# Mutational analysis of a nanobody designed against a MoaD/ThiS family protein

The target was a MoaD/ThiS family protein from Candidatus Bathyarchaeota archaeon.

Target sequence: MIKMDTKTTVKIELVGVLRKTYGKEAEEIAVKGKTAKIRDIIRKLAENSSQEFKRALIDPELQDPRPNTLILVNGREISVLEGLETPVKNGDKIVLISVSHGG

Starting nanobody, numbered sequentially: QLQLVESGGGLVQAGGSLRLSCTASGSTGFMGWFRQGPGKEREFVASIDADGSSTYYVDSVKGRFTISRDNAKNTLYLQMNSLKSEDTAVYYCAAVTFIRKGRELHWGKGTRVTVSS

Structure prediction before any mutation:
Amino acid sequence: MIKMDTKTTVKIELVGVLRKTYGKEAEEIAVKGKTAKIRDIIRKLAENSSQEFKRALIDPELQDPRPNTLILVNGREISVLEGLETPVKNGDKIVLISVSHGG
Amino acid sequence: QLQLVESGGGLVQAGGSLRLSCTASGSTGFMGWFRQGPGKEREFVASIDADGSSTYYVDSVKGRFTISRDNAKNTLYLQMNSLKSEDTAVYYCAAVTFIRKGRELHWGKGTRVTVSS
């Protein structure tokens, strides 16, 4: 039996190109551990996704979602938090919004 | 350096309307509005992509707020209708720029909105 306190479940909302390439507007995902972070959430989303979604989410040169994606945790953008190391808790809402590289 | 200057804030009665503006010192891509209420942290309100075709709103403002932009004037707008006391905040314009190691949100100095009942 897996203890519930060793799993972190968050709600994901996807906007723009991320929604189109993922095929859904929203999803709940669970990651293992008490100390789950945005980095873990991004990794989980990428593992079971199409190549189109991966390219939309993750900058291939930097191997980093932030060039392509505005990431909100309960309405707050991770650059004013702890970046990809921002901790997440059960029930947190994560919104991923596609941004443009060039204008 | 990109500069963002907000205007249009003020005191308004509940149920009223305000229109916020944010003028950028140069052309920008993705933009948005954030707000910080008394004793609270800065939170997302709405965003718009570079050509204005894709918008996103936090649930608490859907149907009441409209984000738009005029790229010829480098200006972002937030039309706020049916204002509530919980909308009281300093509203910040934000724009995404890209730097050598990723991207960065740039912030204006904010414009204060006070909604009285």
């Amino acid at each position: 039996m897996i203890k519930m306190d060793t799993k972190t479940t968050v709600k994901i909302e996807l906007v723009g190109v991320l929604r189109k390439t993922y095929g859904k507007e929203a999803e709940e995902i669970a990651v293992k551990g008490k100390t789950a972070k945005i980095r873990d959430i991004i990794r989980k989303l990428a593992e079971n996704s199409s190549q189109e979604f991966k390219r939309a989410l993750i900058d291939p040169e930097l191997q980093d979602p932030r060039p392509n994606t505005l990431i909100l945790v309960n309405g707050r953008e991770i650059s004013v938090l702890e970046g990809l190391e921002t901790p997440v808790k059960n029930g947190d809402k994560i919104v991923l919004i596609s941004v443009s590289h060039g204008g | 350096q990109l500069q963002l200057v907000e205007s249009g804030g003020g005191l308004v009665q509940a149920g009223g309307s305000l229109r916020l503006s944010c003028t950028a010192s140069g052309s920008t891509g993705f933009m948005g509005w954030f707000r910080q209420g008394p004793g609270k942290e800065r939170e997302f309100v709405a965003s718009i992509d570079a050509d204005g075709s894709s918008t996103y709103y936090v649930d608490s403002v859907k149907g009441r707020f409209t984000i738009s932009r005029d790229n010829a004037k480098n200006t972002l707008y937030l039309q706020m209708n049916s204002l509530k006391s919980e909308d009281t905040a300093v509203y910040y314009c934000a724009a995404v720029t890209f730097i050598r190691k990723g991207r960065e949100l740039h912030w204006g100095k904010g414009t204060r909105v006070t909604v009285s009942s």

All structures and effects on binding described here were computed, and none was measured.

1. The first variant carried Y56→L, replacing a binder tyrosine that hydrogen-bonded to target E13 and lay against E13, V15, V95 and I97. The mutation was predicted to be severely damaging and was not retained. The variant could not be placed reliably on the target, suggesting that a branched side chain was a poor substitute for a flat ring on these strands.

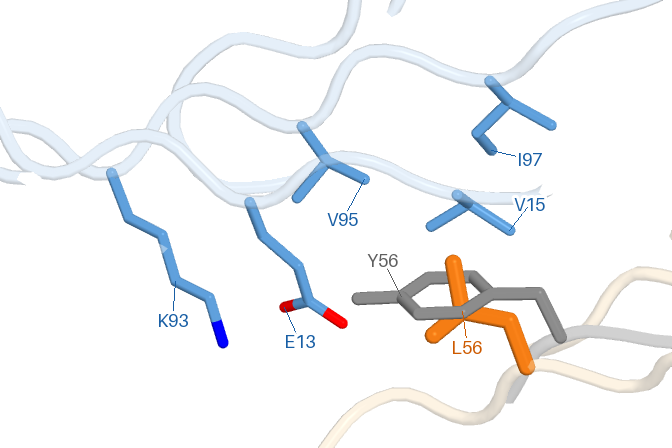
Y56→L is shown with the old side chain in gray, the new one in orange, and target E13, V15, K93, V95 and I97 in blue. In every panel, a dashed line is a polar contact in that particular model; the discussion ignores those that don't recur across predictions.

2. Y56→T put a small polar residue in place of the same tyrosine, which bridged target E13 and its hydrophobic neighbours. This variant scored below the parent sequence and was set aside. T56 reached only target V15, probably being too short to cover the patch. The contacts did not explain why it fared less badly than leucine.

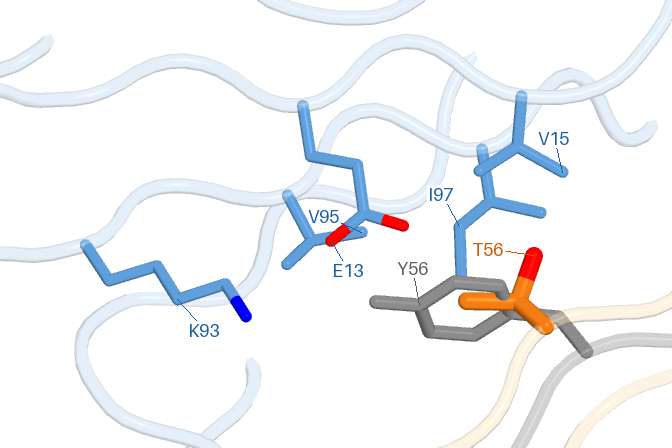
Y56→T is shown beside target E13, V15, K93, V95 and I97.

3. Binder F30, which rested on target L70, I97 and V99, was changed by F30→K. The mutation was predicted to diminish binding, so the parent sequence stood. No dependable binding geometry emerged, plausibly because these hydrophobic side chains offered nothing to compensate for taking a charge out of water.

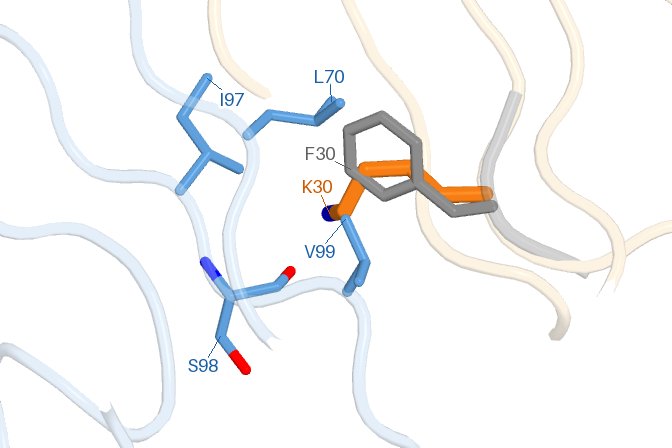
F30→K is shown with target L70, I97, S98 and V99.

4. R103→F replaced a binder arginine that hydrogen-bonded to the backbone of target R66 and T69, touched P67 and formed a salt bridge with E77. The exchange was predicted to be advantageous, and the variant became the parent sequence. F103 lay against target P67, T69, L70 and V99. Burying this largely nonpolar surface apparently outweighed the lost polar bonds, which often yield little net gain because they compete with water.

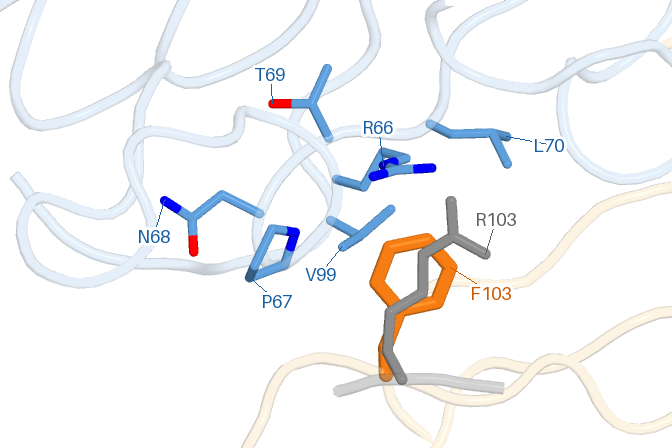
R103→F is shown near target R66, P67, T69, L70 and V99, with the old binder laid onto the new pose.

5. A50→L enlarged a binder residue that had no persistent contact with the target. It was predicted to be neutral and was not carried forward. Leucine likewise found no lasting partner, so its extra hydrophobic surface presumably went unused.

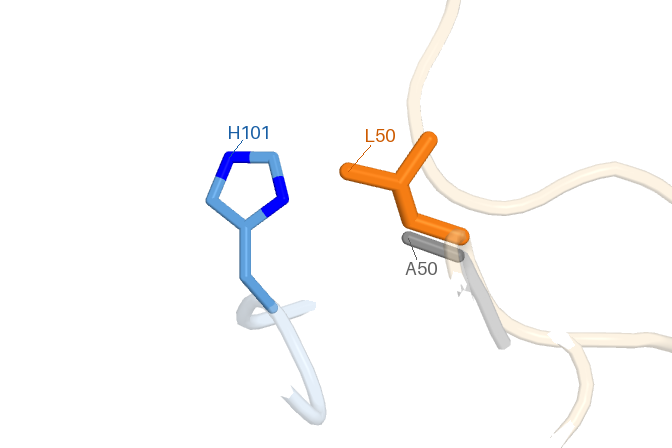
A50→L is shown with target H101.

6. In the new parent sequence, binder Y56 still hydrogen-bonded to target E13 and covered E13, V15 and V95. The Y56→K variant scored far below it and was rejected. Its position on the target was uncertain. Although lysine could in principle pair with E13, a flexible, charged chain probably could not replace a ring over the two valines.

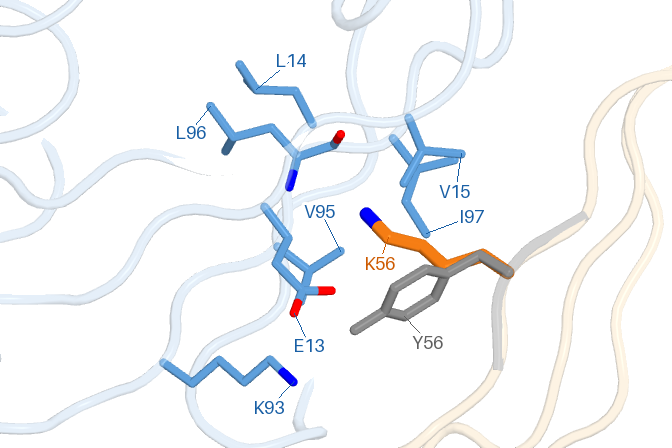
Y56→K is shown near target E13, V15, K93, V95 and I97, with the variant laid onto the earlier design's pose.

7. F30→L substituted a smaller aliphatic side chain for the binder ring that met target L70, I97 and V99. This mutation was predicted to boost binding and joined R103→F in the parent sequence. L30 retained target I97 and V99 but no longer reached L70. The contacts alone did not explain the gain, although leucine may have fitted more easily now that binder F103 also occupied L70 and V99.

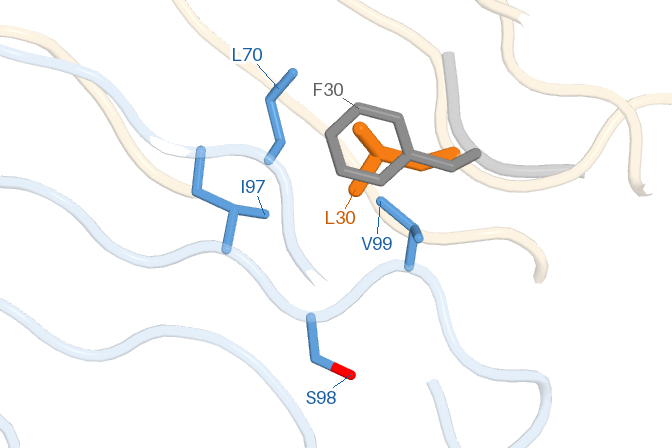
F30→L is shown alongside target L70, I97, S98 and V99.

8. Binder F98 lay along the target loop residues V99, S100 and H101 before the mutation F98→H. Histidine was predicted to be tolerated, without an advantage, and F98 was kept. H98 contacted only target V99 but also hydrogen-bonded to its backbone, so a polar gain may have offset the narrower coverage.

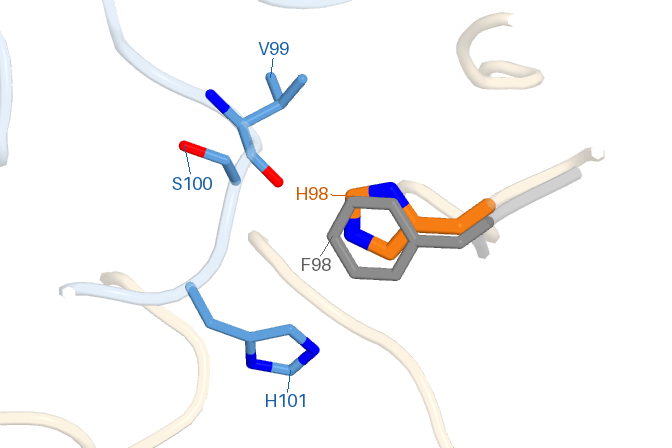
F98→H is shown beside target V99, S100 and H101.

9. Y56→H placed a smaller aromatic ring where tyrosine had bonded to target E13 and touched V15 and V95. The variant scored level with the parent sequence, which was left unchanged. H56 preserved the hydrogen bond and the contacts with E13 and V15, though it lost V95. A flat ring over E13 and V15 therefore seemed to supply most of what this site required.

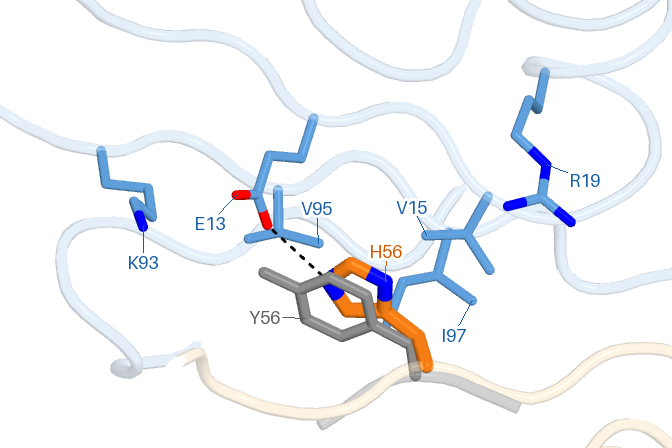
Y56→H is shown with target E13, V15, R19, K93, V95 and I97.

10. L30→A shortened the binder leucine that sat against target I97 and V99. The predicted effect was strongly deleterious, and leucine stayed. Alanine only grazed V99, implying that the position needed enough hydrophobic bulk to reach the patch, even though it had benefited from a modest reduction in size.

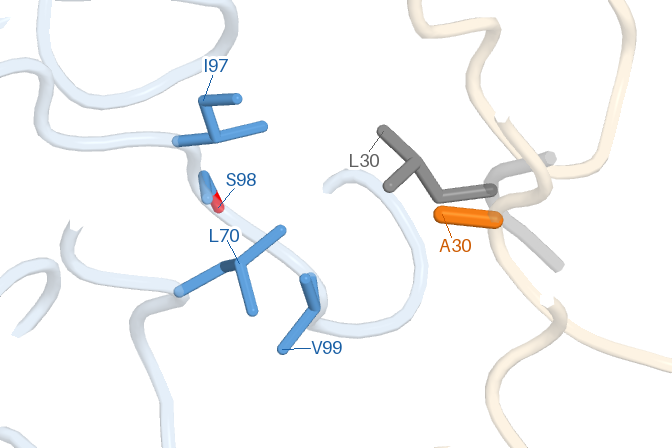
L30→A is shown facing target L70, I97, S98 and V99.

11. L105→D introduced an acid at a binder position that only brushed target L70. It was predicted to diminish binding sharply and was discarded. D105 sat close to target E77, while elsewhere binder L30 gained contact with target L70 and binder F34 lost target L72. Repulsion between the carboxylates was the likely cause, illustrating how a residue with little direct contact can still be constrained by nearby charge.

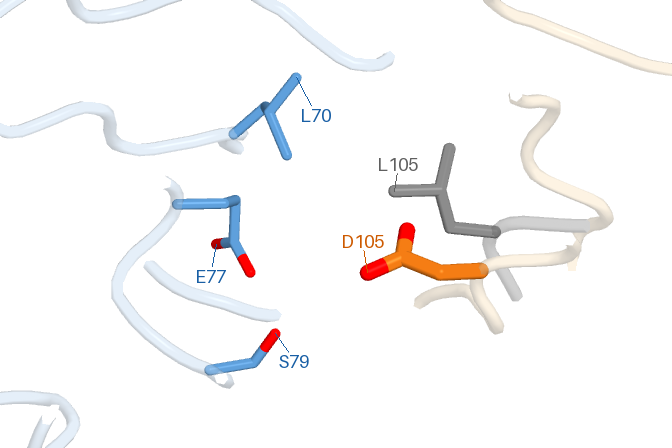
L105→D is shown near target L70, E77 and S79.

12. V96→I added a methylene group to a binder residue in contact with target V99. Predicted binding was essentially unchanged, and valine was retained. Isoleucine met the same partner and no other, suggesting that there was room for the extra carbon but little for it to bury.

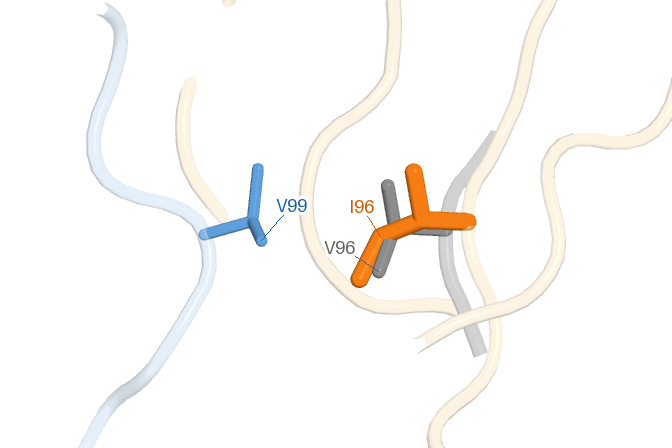
V96→I is shown next to target V99.

13. Binder D51, which made only glancing contact with the target's terminal G103, was replaced through D51→L. The variant scored about the same as the parent sequence and was not adopted. L51 had no stable partner, and binder L30 lost its contact with target I97 at no evident cost. Position 51 thus appeared peripheral.

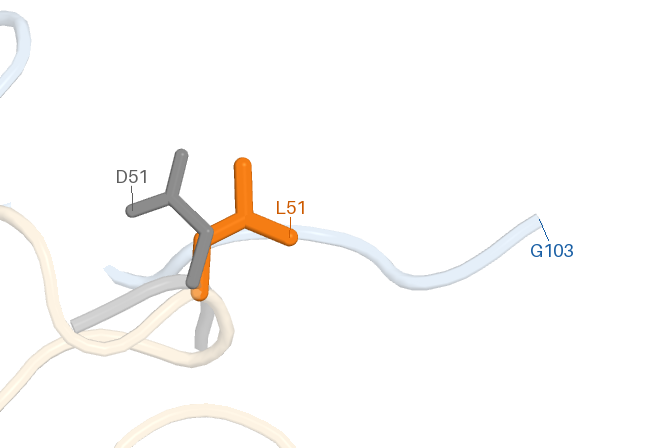
D51→L is shown with target G103.

14. F103→Y added a hydroxyl to the binder ring that then lay against target T69, L70 and V99. The addition was predicted to be neutral, leaving phenylalanine in place. Y103 kept these partners, touched P67 and hydrogen-bonded to the T69 backbone. The new bond may have merely repaid the cost of stripping water from the hydroxyl.

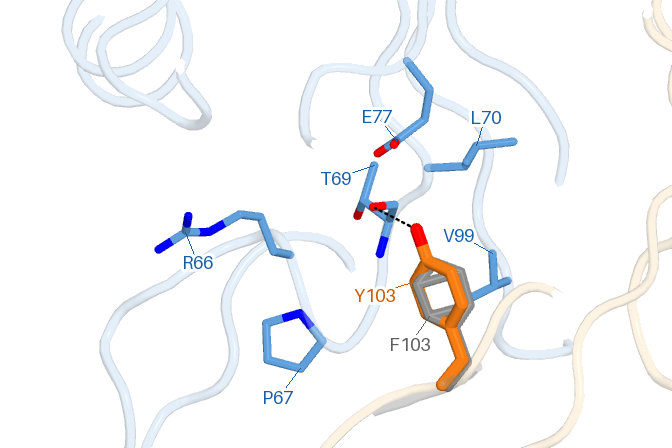
F103→Y is shown among target R66, P67, T69, L70, E77 and V99.

15. S54→D introduced an acid where a binder serine lightly touched target V15 and G16. Predicted to be beneficial, it was incorporated into the parent sequence. D54 formed a hydrogen bond with the backbone of target G16 and a salt bridge with R19 in the adjoining helix. The carboxylate probably suited this site because a backbone donor and a positive charge were both within reach.

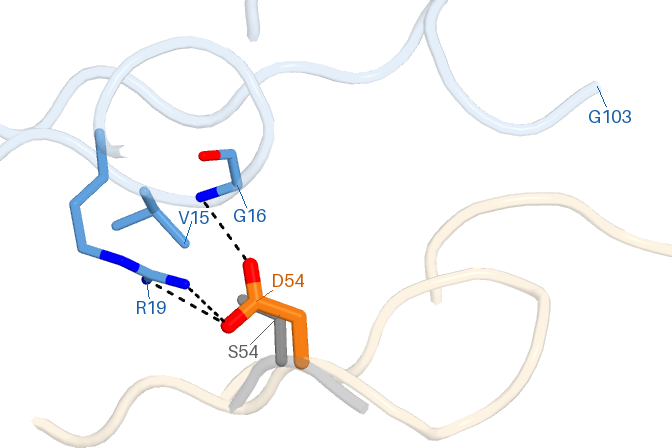
S54→D is shown beside target V15, G16, R19 and G103.

16. F103→L exchanged the binder ring covering target P67, T69, L70 and V99 for an aliphatic side chain. The variant scored far below the parent sequence and was dropped. L103 still met target T69, L70 and V99, with R66 replacing P67, and binder L105 gained contact with target E77. These shifts did not readily explain so large a loss, but a broad, flat ring may have fitted the surface more closely.

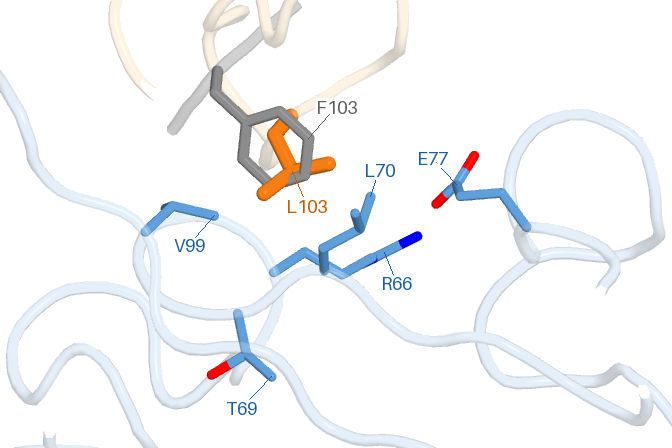
F103→L is shown near target R66, T69, L70, E77 and V99, with the old binder laid onto the new pose.

17. Y56→F removed the hydroxyl from the binder tyrosine that hydrogen-bonded to target E13 and lay over E13, V15 and V95. The mutation was predicted to be tolerated but brought no gain, so tyrosine remained. F56 covered the same residues without the hydrogen bond. Taken with the other substitutions here, this pointed to the aromatic ring as the important feature.

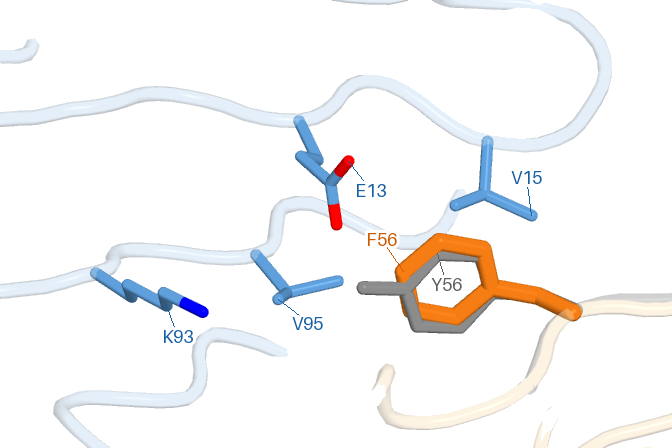
Y56→F is shown against target E13, V15, K93 and V95.

The best design combined F30→L, S54→D and R103→F. It scored far above the starting nanobody, and its interface was predicted with confidence.

Final sequence: QLQLVESGGGLVQAGGSLRLSCTASGSTGLMGWFRQGPGKEREFVASIDADGSDTYYVDSVKGRFTISRDNAKNTLYLQMNSLKSEDTAVYYCAAVTFIRKGFELHWGKGTRVTVSS

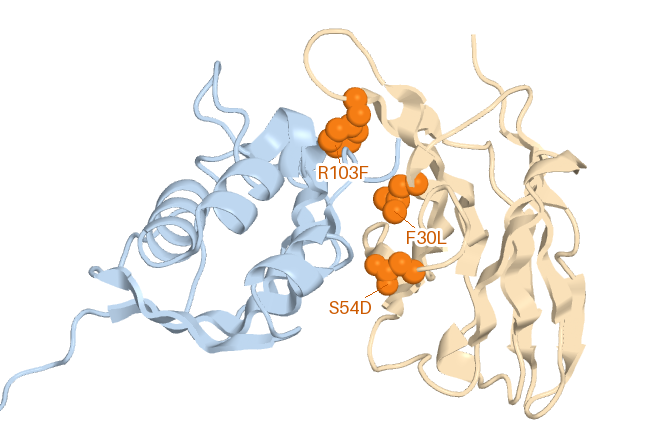
The final complex is shown with the target in pale blue, the binder in pale orange and the side chains that differ from the start as orange spheres.

Overall, the predictions favored a binder that covered the target's hydrophobic strands and adjoining V99 with side chains of particular shapes. Binder position 56 called for an aromatic ring over target E13 and V15, with tyrosine, phenylalanine and histidine comparable. Position 103 did best with phenylalanine or tyrosine against target P67, T69, L70 and V99, and position 30 with leucine against I97 and V99. Beside V99, binder position 96 accepted valine or isoleucine, and position 98 phenylalanine or histidine.

Around this core, the predictions favored complementary charge, most clearly aspartate at binder position 54 facing target R19. The final model also paired binder E41 with target R76 and binder D59 with target K93, and set binder F34 and F44 against target L72, although these positions were not varied. The changes to avoid, according to the predictions, were non-aromatic residues at binder positions 56 and 103, lysine or alanine at 30, and an acid at 105 beside target E77. Adding leucine at 50 or 51, where it found no steady partner, offered no predicted benefit.